A tryptophan, lying in a loop just after a histidine and a proline, was the most distinctive residue of the site on this bacterial cupin type-2 domain-containing protein. The partner was a 63-residue minibinder.

Target sequence: MAQDRFVVRSGEAEQDSTRFSHPWNPRSELYGTRLSSLVGFSRVGVSRVRVPPGKESFAYHSHYREEEWIYVLSGRGVAEIGDEEVEVGAGDFLGFAAPQVAHHLRNPSDAEDLVYLVGGEALDVDVADFPRLGKRMVRHGQEVEIYDVSDAKEFGPLDG

Starting binder: RKYANQLDFLYGPGPSFYEVILQRPDDPAGVERSVRQLAAFYGDEAKAREIVEEVVEEIRARR

Co-folded model of the target and the binder:
């Protein structure tokens, strides 16, 4: 199919935003618009996201395959990257090459929104770990499966 | 739609619910998988089915 829309205006991006809260993090609250879908992308996603004061973007996690990036448009954030915290602000770029170090972005401000673009690959298979929760999400084709990492076995004889 | 749009961010910044779960709206098995995934998310199979059926109708109307 030929692409017939190439430009999303900033006013529309804000007007079309929808609220999301990650089901495994009660502090997660963002208002996002998936810009990539509006112009017909299928291999990469790009969204404009707003995180209100004191809220968090998502959940602390890592992807095995799907590389991810964030570009901060305004406000300030705290990026959790592994065991460290890094302050970020407008104009900063965060990139998470596969296999990713676990990461999460929070808005520490009591007054200002954190606004950023976030993007990533949309692959046919990926594994995402949520280390603080002991959960592993496997997405393959149209299936999404959640595992407790504690159930994992080392590769060896099946007979016990 | 309000409920389906909430799921656009669930799998990270790349995959979207519409592009990963509902790629083949004319495939009954795929539709049922989507209902199962949403039912787990909302804890409500009837709600999940309603949402998926609305999305499928919208996609068909575009074709």
């Amino acid at each position: 199919m030929a692409q017939d829309r190439f430009v999303v205006r900033s006013g529309e991006a804000e007007q079309d935003s929808t609220r999301f809260s990650h089901p495994w993090n009660p502090r997660s609250e963002l208002y996002g618009t998936r810009l990539s879908s509006l112009v017909g992308f299928s291999r990469v996603g790009v969204s404009r996201v707003r995180v209100p004061p004191g809220k968090e973007s998502f959940a602390y996690h890592s992807h095995y395959r799907e590389e991810e990036w964030i570009y901060v448009l305004s406000g300030r954030g705290v990026a959790e990257i592994g065991d460290e915290e890094v302050e970020v602000g407008a104009g900063d770029f965060l990139g998470f090459a596969a296999p990713q170090v676990a990461h999460h972005l929070r808005n520490p401000s009591d007054a200002e929104d954190l606004v950023y673009l976030v993007g990533g690959e949309a692959l046919d298979v990926d594994v995402a770990d949520f280390p603080r929760l002991g959960k592993r999400m496997v997405r393959h084709g149209q299936e999404v499966e959640i595992y407790d990492v504690s159930d994992a076995k080392e590769f060896g004889p099946l007979d016990g | 739609r309000k409920y389906a749009n909430q799921l656009d961010f669930l799998y990270g910044p790349g995959p979207s619910f519409y592009e990963v779960i509902l790629q083949r709206p004319d495939d009954p098995a795929g539709v049922e998988r989507s209902v199962r995934q949403l039912a787990a998310f909302y804890g409500d199979e009837a709600k999940a089915r309603e949402i998926v059926e609305e999305v499928v109708e919208e996609i068909r109307a575009r074709r």

All structures and outcomes here were computed by modelling the complex and judging its interface, and none was measured. Each round made several swaps in the parent, the best binder up to that point. The first parent was the starting design, which the model could not place reliably on the target.

In the first round, Phe9→Leu/Pro13→Ser/Pro15→Arg likely disfavored complex formation. The swaps removed an aromatic ring from the binder's first helix and two prolines from the following loop, which may have loosened it. Neither parent nor variant had a dependable placement, so contacts could not explain the decline.

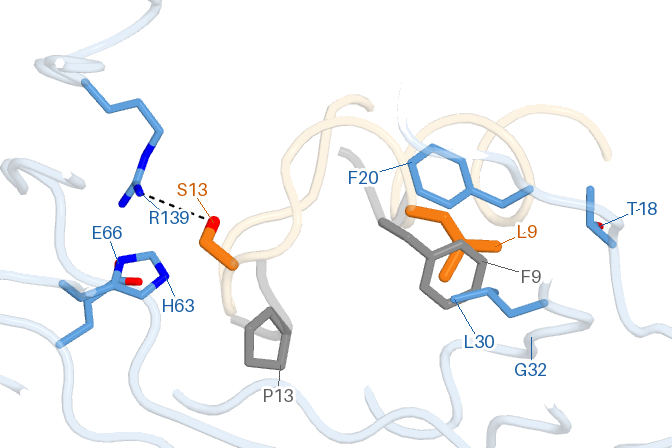
Pro13→Ser and Phe9→Leu, with old side chains in gray, new ones in orange and target residues, including Phe20, Leu30 and Arg139, in blue. In every panel, a dashed line is a polar contact in that particular model; some don't hold up in repeat predictions, and the text doesn't count them.

For Gln6→Tyr/Leu10→Arg/Glu19→Tyr, the predicted binding outlook was negative. Tyrosines entered the first and second helices, and a positive charge replaced a hydrophobic loop residue. The binder still had no clear position on the target.

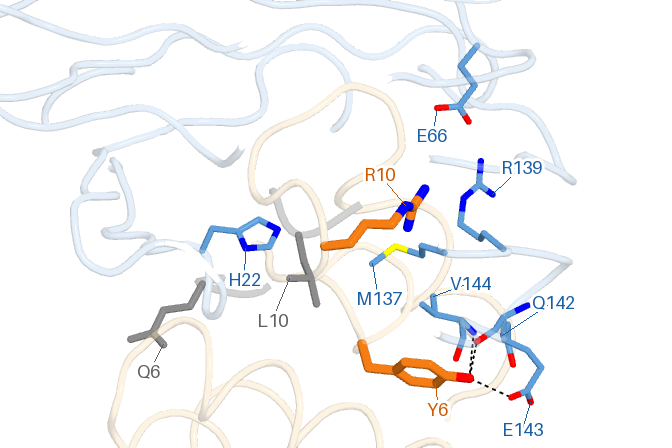
Leu10→Arg and Gln6→Tyr, shown with the target's His22, Met137, Arg139 and Val144.

The binder bearing Tyr11→Arg/Ser16→Pro/Gln37→Asn underperformed the parent in the prediction. Its loop traded a ring for a charge and gained a proline, while an amide side chain in the third helix was shortened. No trustworthy interface emerged to show which swap mattered.

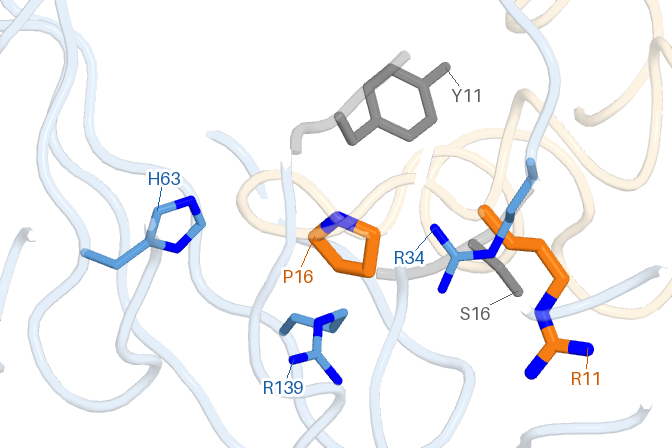
Tyr11→Arg and Ser16→Pro with the target's Arg34, His63 and Arg139, the old binder laid onto the new pose.

Per the model, Leu10→Met/Pro15→Met/Glu19→Tyr/Val20→Tyr probably impaired recognition of the target. Flexible methionines in the loop and rings on the second helix offered more nonpolar surface, but the placement stayed uncertain. The starting design remained the parent.

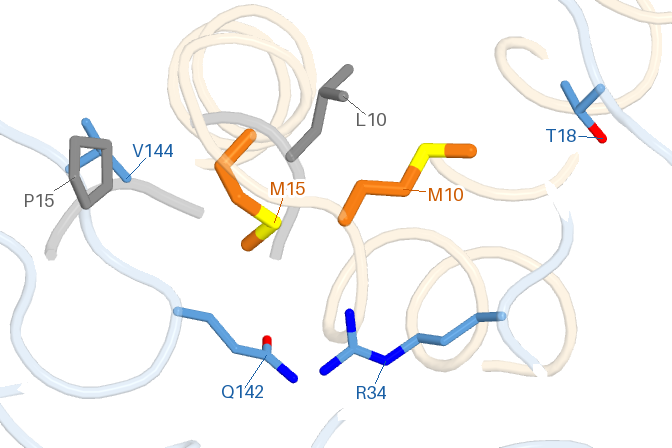
Pro15→Met and Leu10→Met with the target's Thr18, Arg34, Gln142 and Val144, the old binder laid onto the new pose.

The Asn5→Thr/Tyr11→Phe/Pro13→Ala variant was predicted to bind the target far better, and it became the parent. A well-defined complex appeared for the first time. Thr5, in the binder's first helix, hydrogen-bonded to the target's Thr18 and to the backbone of its Gly32. In the binder's loop, Phe11 lay against the target's Met137, Arg139 and Val144, a largely nonpolar surface that plausibly suited a ring without a hydroxyl. Ala13 nestled against the target's Glu68 and Gly119 and made a backbone hydrogen bond to the glutamate.

Proline lacks a backbone NH, so its replacement may have enabled that bond, although serine there had not been enough in the first round. No swap could be credited alone.

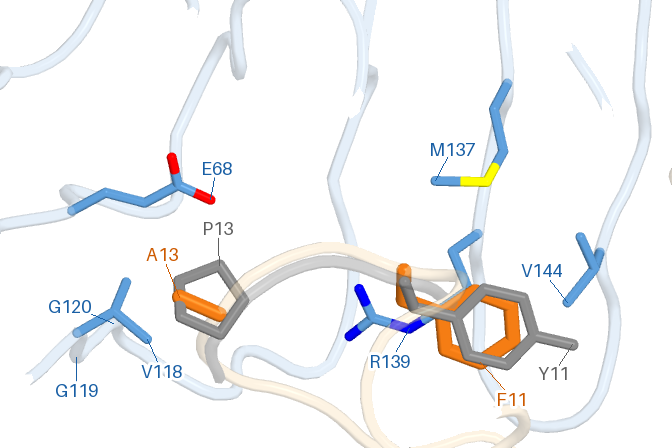
Pro13→Ala and Tyr11→Phe, shown with the target's Glu68, Gly119, Met137, Arg139 and Val144.

Leu10→Ile/Phe11→Ala/Ile21→Lys/Gln37→Glu likely disfavored complex formation strongly. In the parent, Leu10 had rested on the target's Phe20 and Pro23, Ile21 had grazed its Gln142 and Val144, and Gln37 had hydrogen-bonded to its Glu143. The variant could no longer be placed reliably. Cutting the binder's Phe11 to a methyl group presumably uncovered the nonpolar patch, and Glu37 may have been repelled by the target's glutamate.

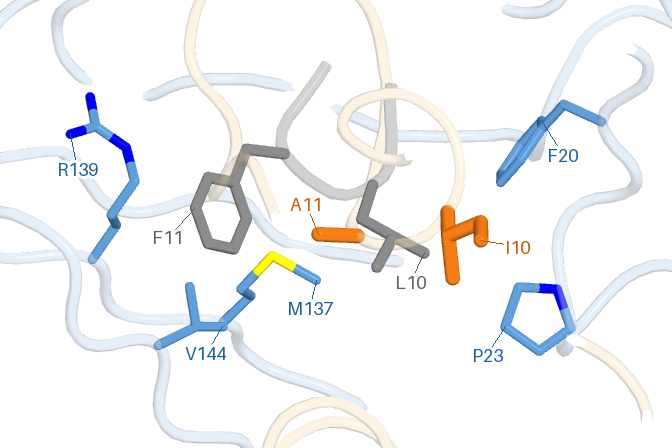
Leu10→Ile and Phe11→Ala, shown with the target's Phe20, Pro23, Met137, Arg139 and Val144.

The predicted outlook for Phe9→Tyr/Phe41→Leu was strongly negative. The binder's Phe9 had sat among the target's Phe20, Leu30, Ser47, Val49 and Val118, while Phe41, on the third helix, had spanned the target's Pro23, Trp24, Met137, Val144 and Ile146. Both hydrophobic contacts were altered at once and the defined pose vanished, so the cost could not be assigned to either.

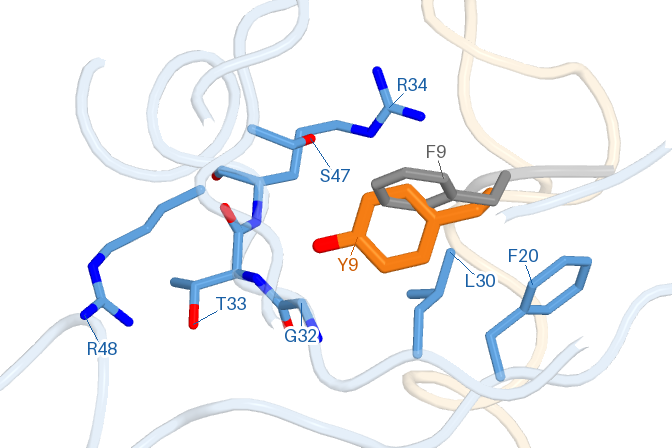
Phe9→Tyr, shown with the target's Phe20, Leu30, Gly32 and Ser47.

With Leu10→Tyr/Ala13→Leu/Ser16→Glu, the binder fell far below the parent in the prediction, and its placement became uncertain. Ser16 had only brushed the target's Arg34, but the other two loop residues had been in closer contact. Leucine may have been too large for the space beside the target's Glu68 and Gly119, and tyrosine may have fitted poorly against its Phe20 and Pro23.

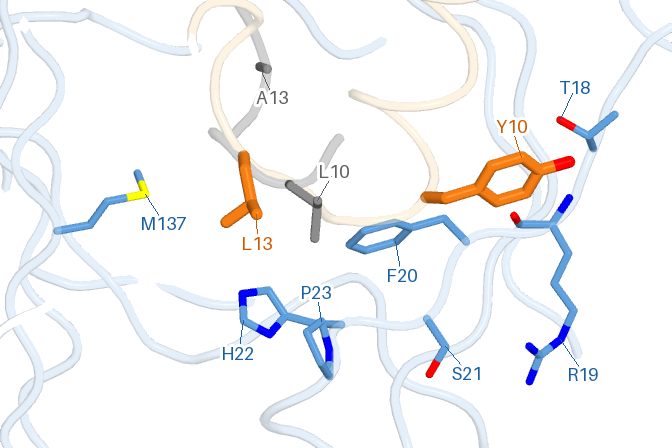
Leu10→Tyr and Ala13→Leu with the target's Phe20, His22, Pro23 and Met137, the variant laid onto the parent's pose.

According to the model, Phe9→Tyr/Val20→Leu probably enhanced recognition, and both swaps were carried forward. Tyr9 kept the ring against the target's Phe20 and Leu30, exchanged Val49 and Val118 for Phe58, and hydrogen-bonded to Ser47. On the second helix, Leu20 lay against the target's Gln142, which valine had scarcely reached.

The binder's Leu10 also gained a backbone hydrogen bond to the target's His22, and its Arg24 settled against Gln142, while Thr5 lost its backbone-mediated bonds with the target's Thr18. Tyrosine at position 9 had thus given opposite outcomes with different companions.

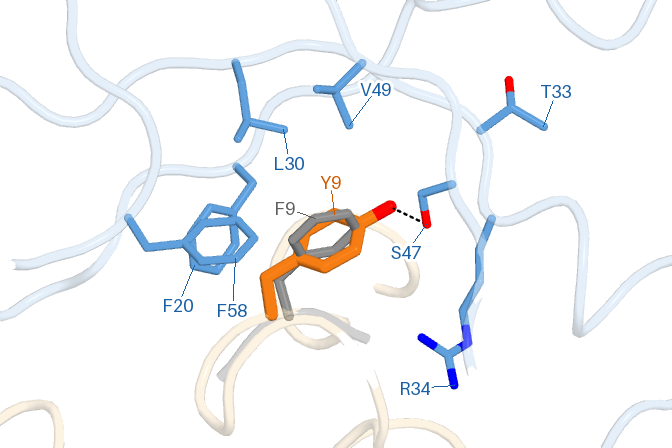
Phe9→Tyr, shown with the target's Phe20, Leu30, Ser47 and Phe58.

The Phe17→Tyr/Leu22→Lys/Phe41→Leu variant was expected to bind much worse. Positions 17 and 22, on the second helix, made no lasting target contact before or after. Leu41 still touched the target's Pro23 and Trp24, but lost Met137, Ile146 and the backbone bond to Trp24. Despite new contacts from the binder's Gln6 and Tyr9, the Leu10 backbone bond disappeared, as did a salt bridge from Glu19 to the target's Arg34. Lys22 might also have disturbed the binder's own helix packing.

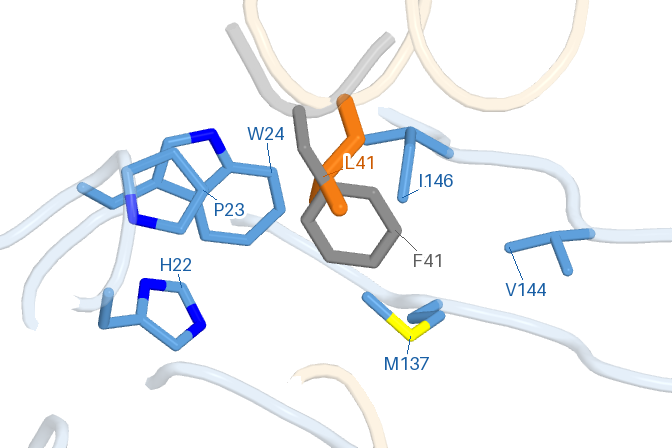
Phe41→Leu, shown with the target's Pro23, Trp24, Met137 and Ile146.

Phe11→Met/Gly12→Met/Leu20→Ile/Arg33→Tyr likely weighed heavily against complex formation. No defined pose survived. The swaps removed the ring lying on the target's Met137, reshaped the contact with its Gln142, and took away the charge that had paired the binder's third helix with Glu143. Gly12 had skirted the target's Phe58, His61, His63 and Glu68, where a long side chain may have lacked room.

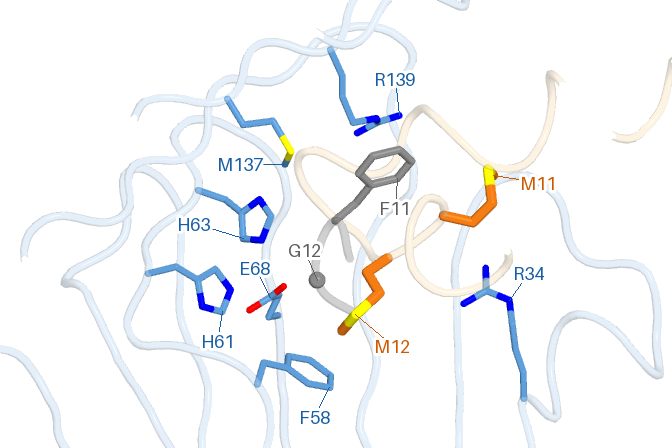
Phe11→Met and Gly12→Met with the target's Phe58, His63, Glu68 and Met137, the variant laid onto the parent's pose.

For Gln6→Leu/Tyr9→His/Glu19→Met, the computed outlook was sharply negative, with no reliable placement. Gln6 had made only glancing contact. Histidine, smaller and more polar than tyrosine, was probably a poorer match for the target's Phe20 and Leu30, and methionine could not keep the salt bridge to its Arg34.

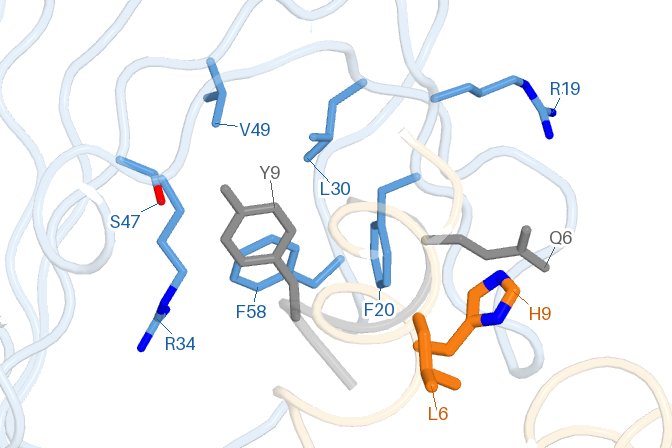
Tyr9→His and Gln6→Leu with the target's Arg19, Phe20, Leu30 and Ser47, the variant laid onto the parent's pose.

The binder carrying Thr5→Ser/Phe11→Trp/Glu19→Asp/Phe41→Leu was predicted to trail the parent by a wide margin. Each swap kept the general chemistry but changed the size of a contacting residue, and the pose became uncertain. Tryptophan may have overfilled the patch at the target's Met137 and Val144, while aspartate may have fallen short of its Arg34.

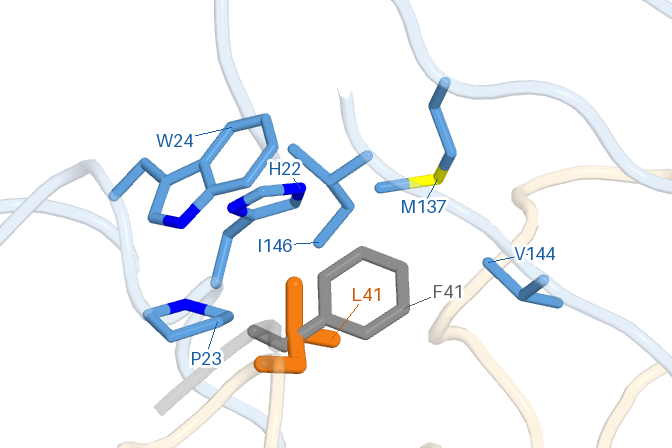
Phe41→Leu, shown with the target's His22, Pro23, Trp24 and Val144.

In the model, Gln6→Phe/Gly12→Val/Arg24→His probably impaired recognition severely. The parent's Arg24 had reached the backbone of the target's Gln142, a hydrogen bond that the shorter histidine might not make. As in the Gly12→Met round, the defined pose was lost, consistent with the binder's loop needing glycine's small size or backbone freedom.

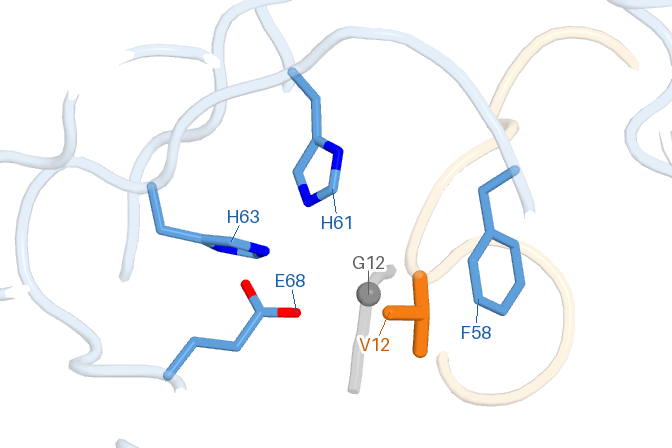
Gly12→Val, shown with the target's Phe58, His61, His63 and Glu68.

The Gly14→Tyr/Ser16→Tyr variant was predicted to bind far worse. The binder's Gly14 had hydrogen-bonded through its backbone to the target's Arg34, with Ser16 lightly touching the same residue. Two large rings probably crowded or reshaped this stretch of loop, and the model no longer found a convincing position for the binder.

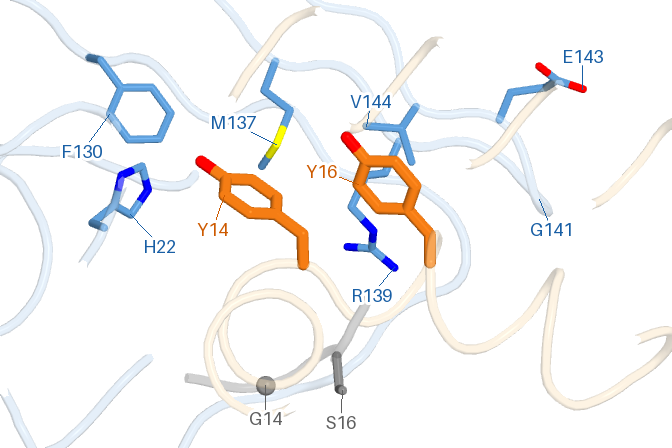
Gly14→Tyr and Ser16→Tyr with the target's His22, Phe130, Met137 and Arg139, the variant laid onto the parent's pose.

Leu10→Phe/Arg24→Lys/Tyr42→Trp likely made complex formation much less favorable, leaving the placement unresolved. The binder's Leu10 and Tyr42 had both leaned on the target's Pro23, so enlarging them together may have crowded that loop. Lysine kept the charge at position 24 but lacked the guanidinium group that presumably had engaged the target's Gln142.

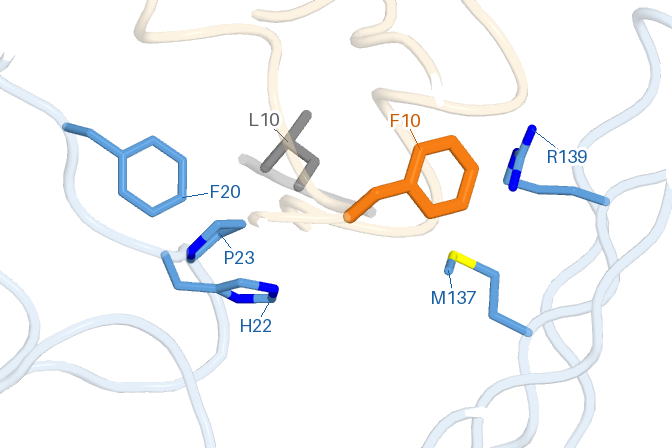
Leu10→Phe with the target's Phe20, His22 and Pro23, the variant laid onto the parent's pose.

The modelled outlook for Thr5→Trp/Asp8→Trp/Ala13→Ser was very poor. Bulky indoles replaced small first-helix residues that had met the target's Thr18 and Arg34, removing a hydroxyl and a complementary charge. Serine added polarity in the close space by the target's Gly119. Any of these could have undone the pose, which was no longer well defined.

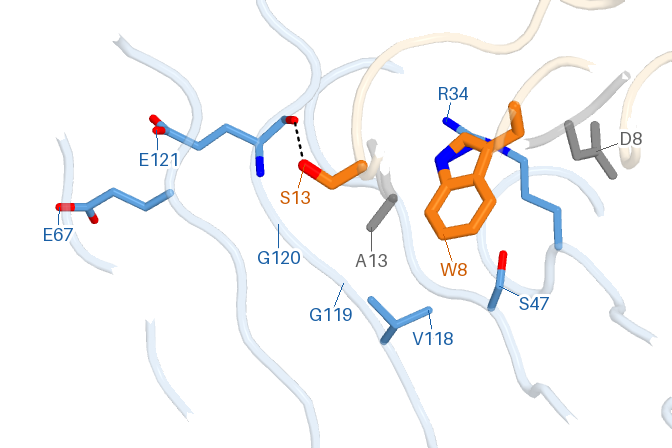
Ala13→Ser and Asp8→Trp, shown with the target's Arg34, Ser47, Val118 and Gly119.

The binder bearing Thr5→Asp/Phe17→Tyr/Pro25→Ala/Phe41→Leu outperformed the parent in the prediction and replaced it. Asp5 hydrogen-bonded to the backbone of the target's Thr18, where threonine had bonded to the side chain. Positions 17 and 25 stayed clear of the target, and Leu41 retained only the target's Pro23. The binder's Tyr9 left the target's Ser47 and Phe58 and bonded to the backbone of Gly32, while its Arg1 touched the target's Ser37 and came near the like-charged Arg34.

These contacts did not readily explain the gain. Phe17→Tyr and Phe41→Leu had appeared together in a much poorer variant, so the difference lay in adding Asp5 and Ala25, keeping Leu22, or both. Alanine may simply have suited the second helix better than proline.

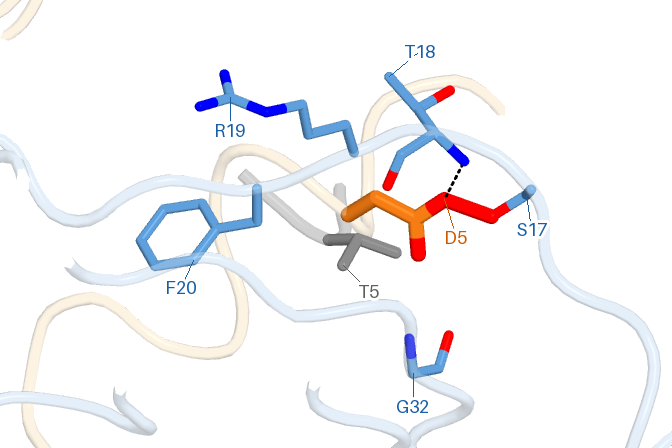
Thr5→Asp, shown with the target's Ser17, Thr18, Arg19 and Gly32.

Per the model, Ala13→His/Arg33→Lys/Gln37→Ile probably damaged recognition badly, and the defined pose was lost. Gln37 had by then only grazed the target's Val144, and lysine could in principle have kept the salt bridge to its Glu143. That made histidine the likeliest cause, crowded into alanine's space beside the target's Glu68 and Gly119, though it was not tested alone.

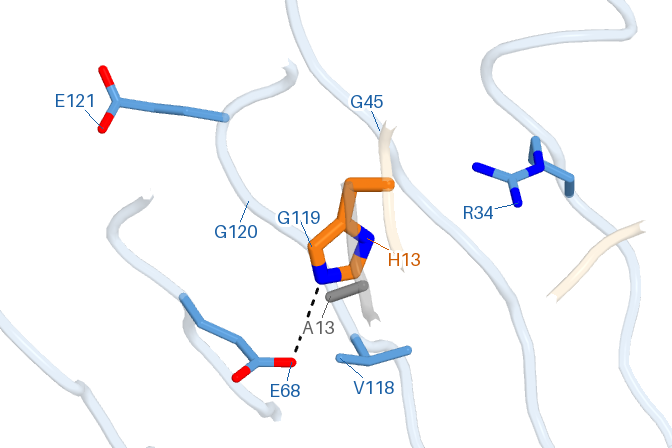
Ala13→His, shown with the target's Arg34, Glu68, Val118 and Gly119.

The best design was therefore the one from the eighteenth round, with a confidently modelled interface and far better predicted binding than the start. It carried Asn5→Asp/Phe9→Tyr/Tyr11→Phe/Pro13→Ala/Phe17→Tyr/Val20→Leu/Pro25→Ala/Phe41→Leu.

Final binder: RKYADQLDYLFGAGPSYYELILQRADDPAGVERSVRQLAALYGDEAKAREIVEEVVEEIRARR

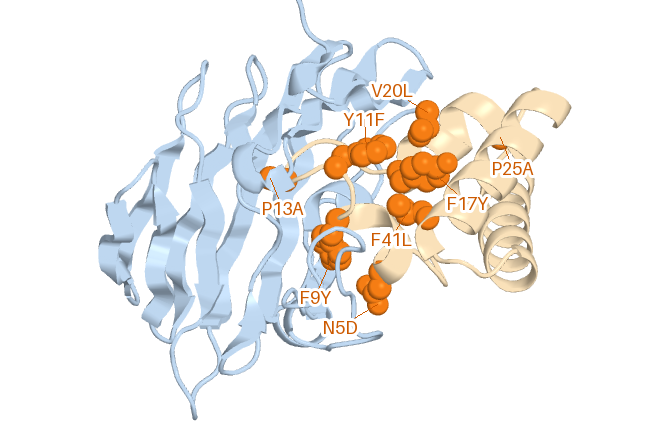
The whole final complex, with the target in pale blue, the binder in pale orange and the side chains that differ from the start as orange spheres.

For this target, the predictions favored a binder whose first helix and following loop carried most of the interface. They favored a small hydrogen-bonding residue at position 5 for the target's Thr18, tyrosine at 9 against its Phe20 and Leu30, leucine at 10 by its Phe20 and Pro23, and phenylalanine at 11 on its Met137, Arg139 and Val144. The binder's Gly12, Ala13 and Gly14 did best left small, with the backbone meeting the target's Glu68 and Arg34. Farther along, the preferred designs had Leu20 and Arg24 against the target's Gln142, Arg33 paired with its Glu143, and hydrophobic residues at 41 and 42 on its Pro23. Whether position 41 could do without a ring depended on the accompanying swaps.

The predictions argued against bulk at positions 12 to 14, against resizing Phe11 or replacing Leu10, and against giving up the arginines at 24 and 33. Since every round changed several residues, these preferences were inferences from combinations.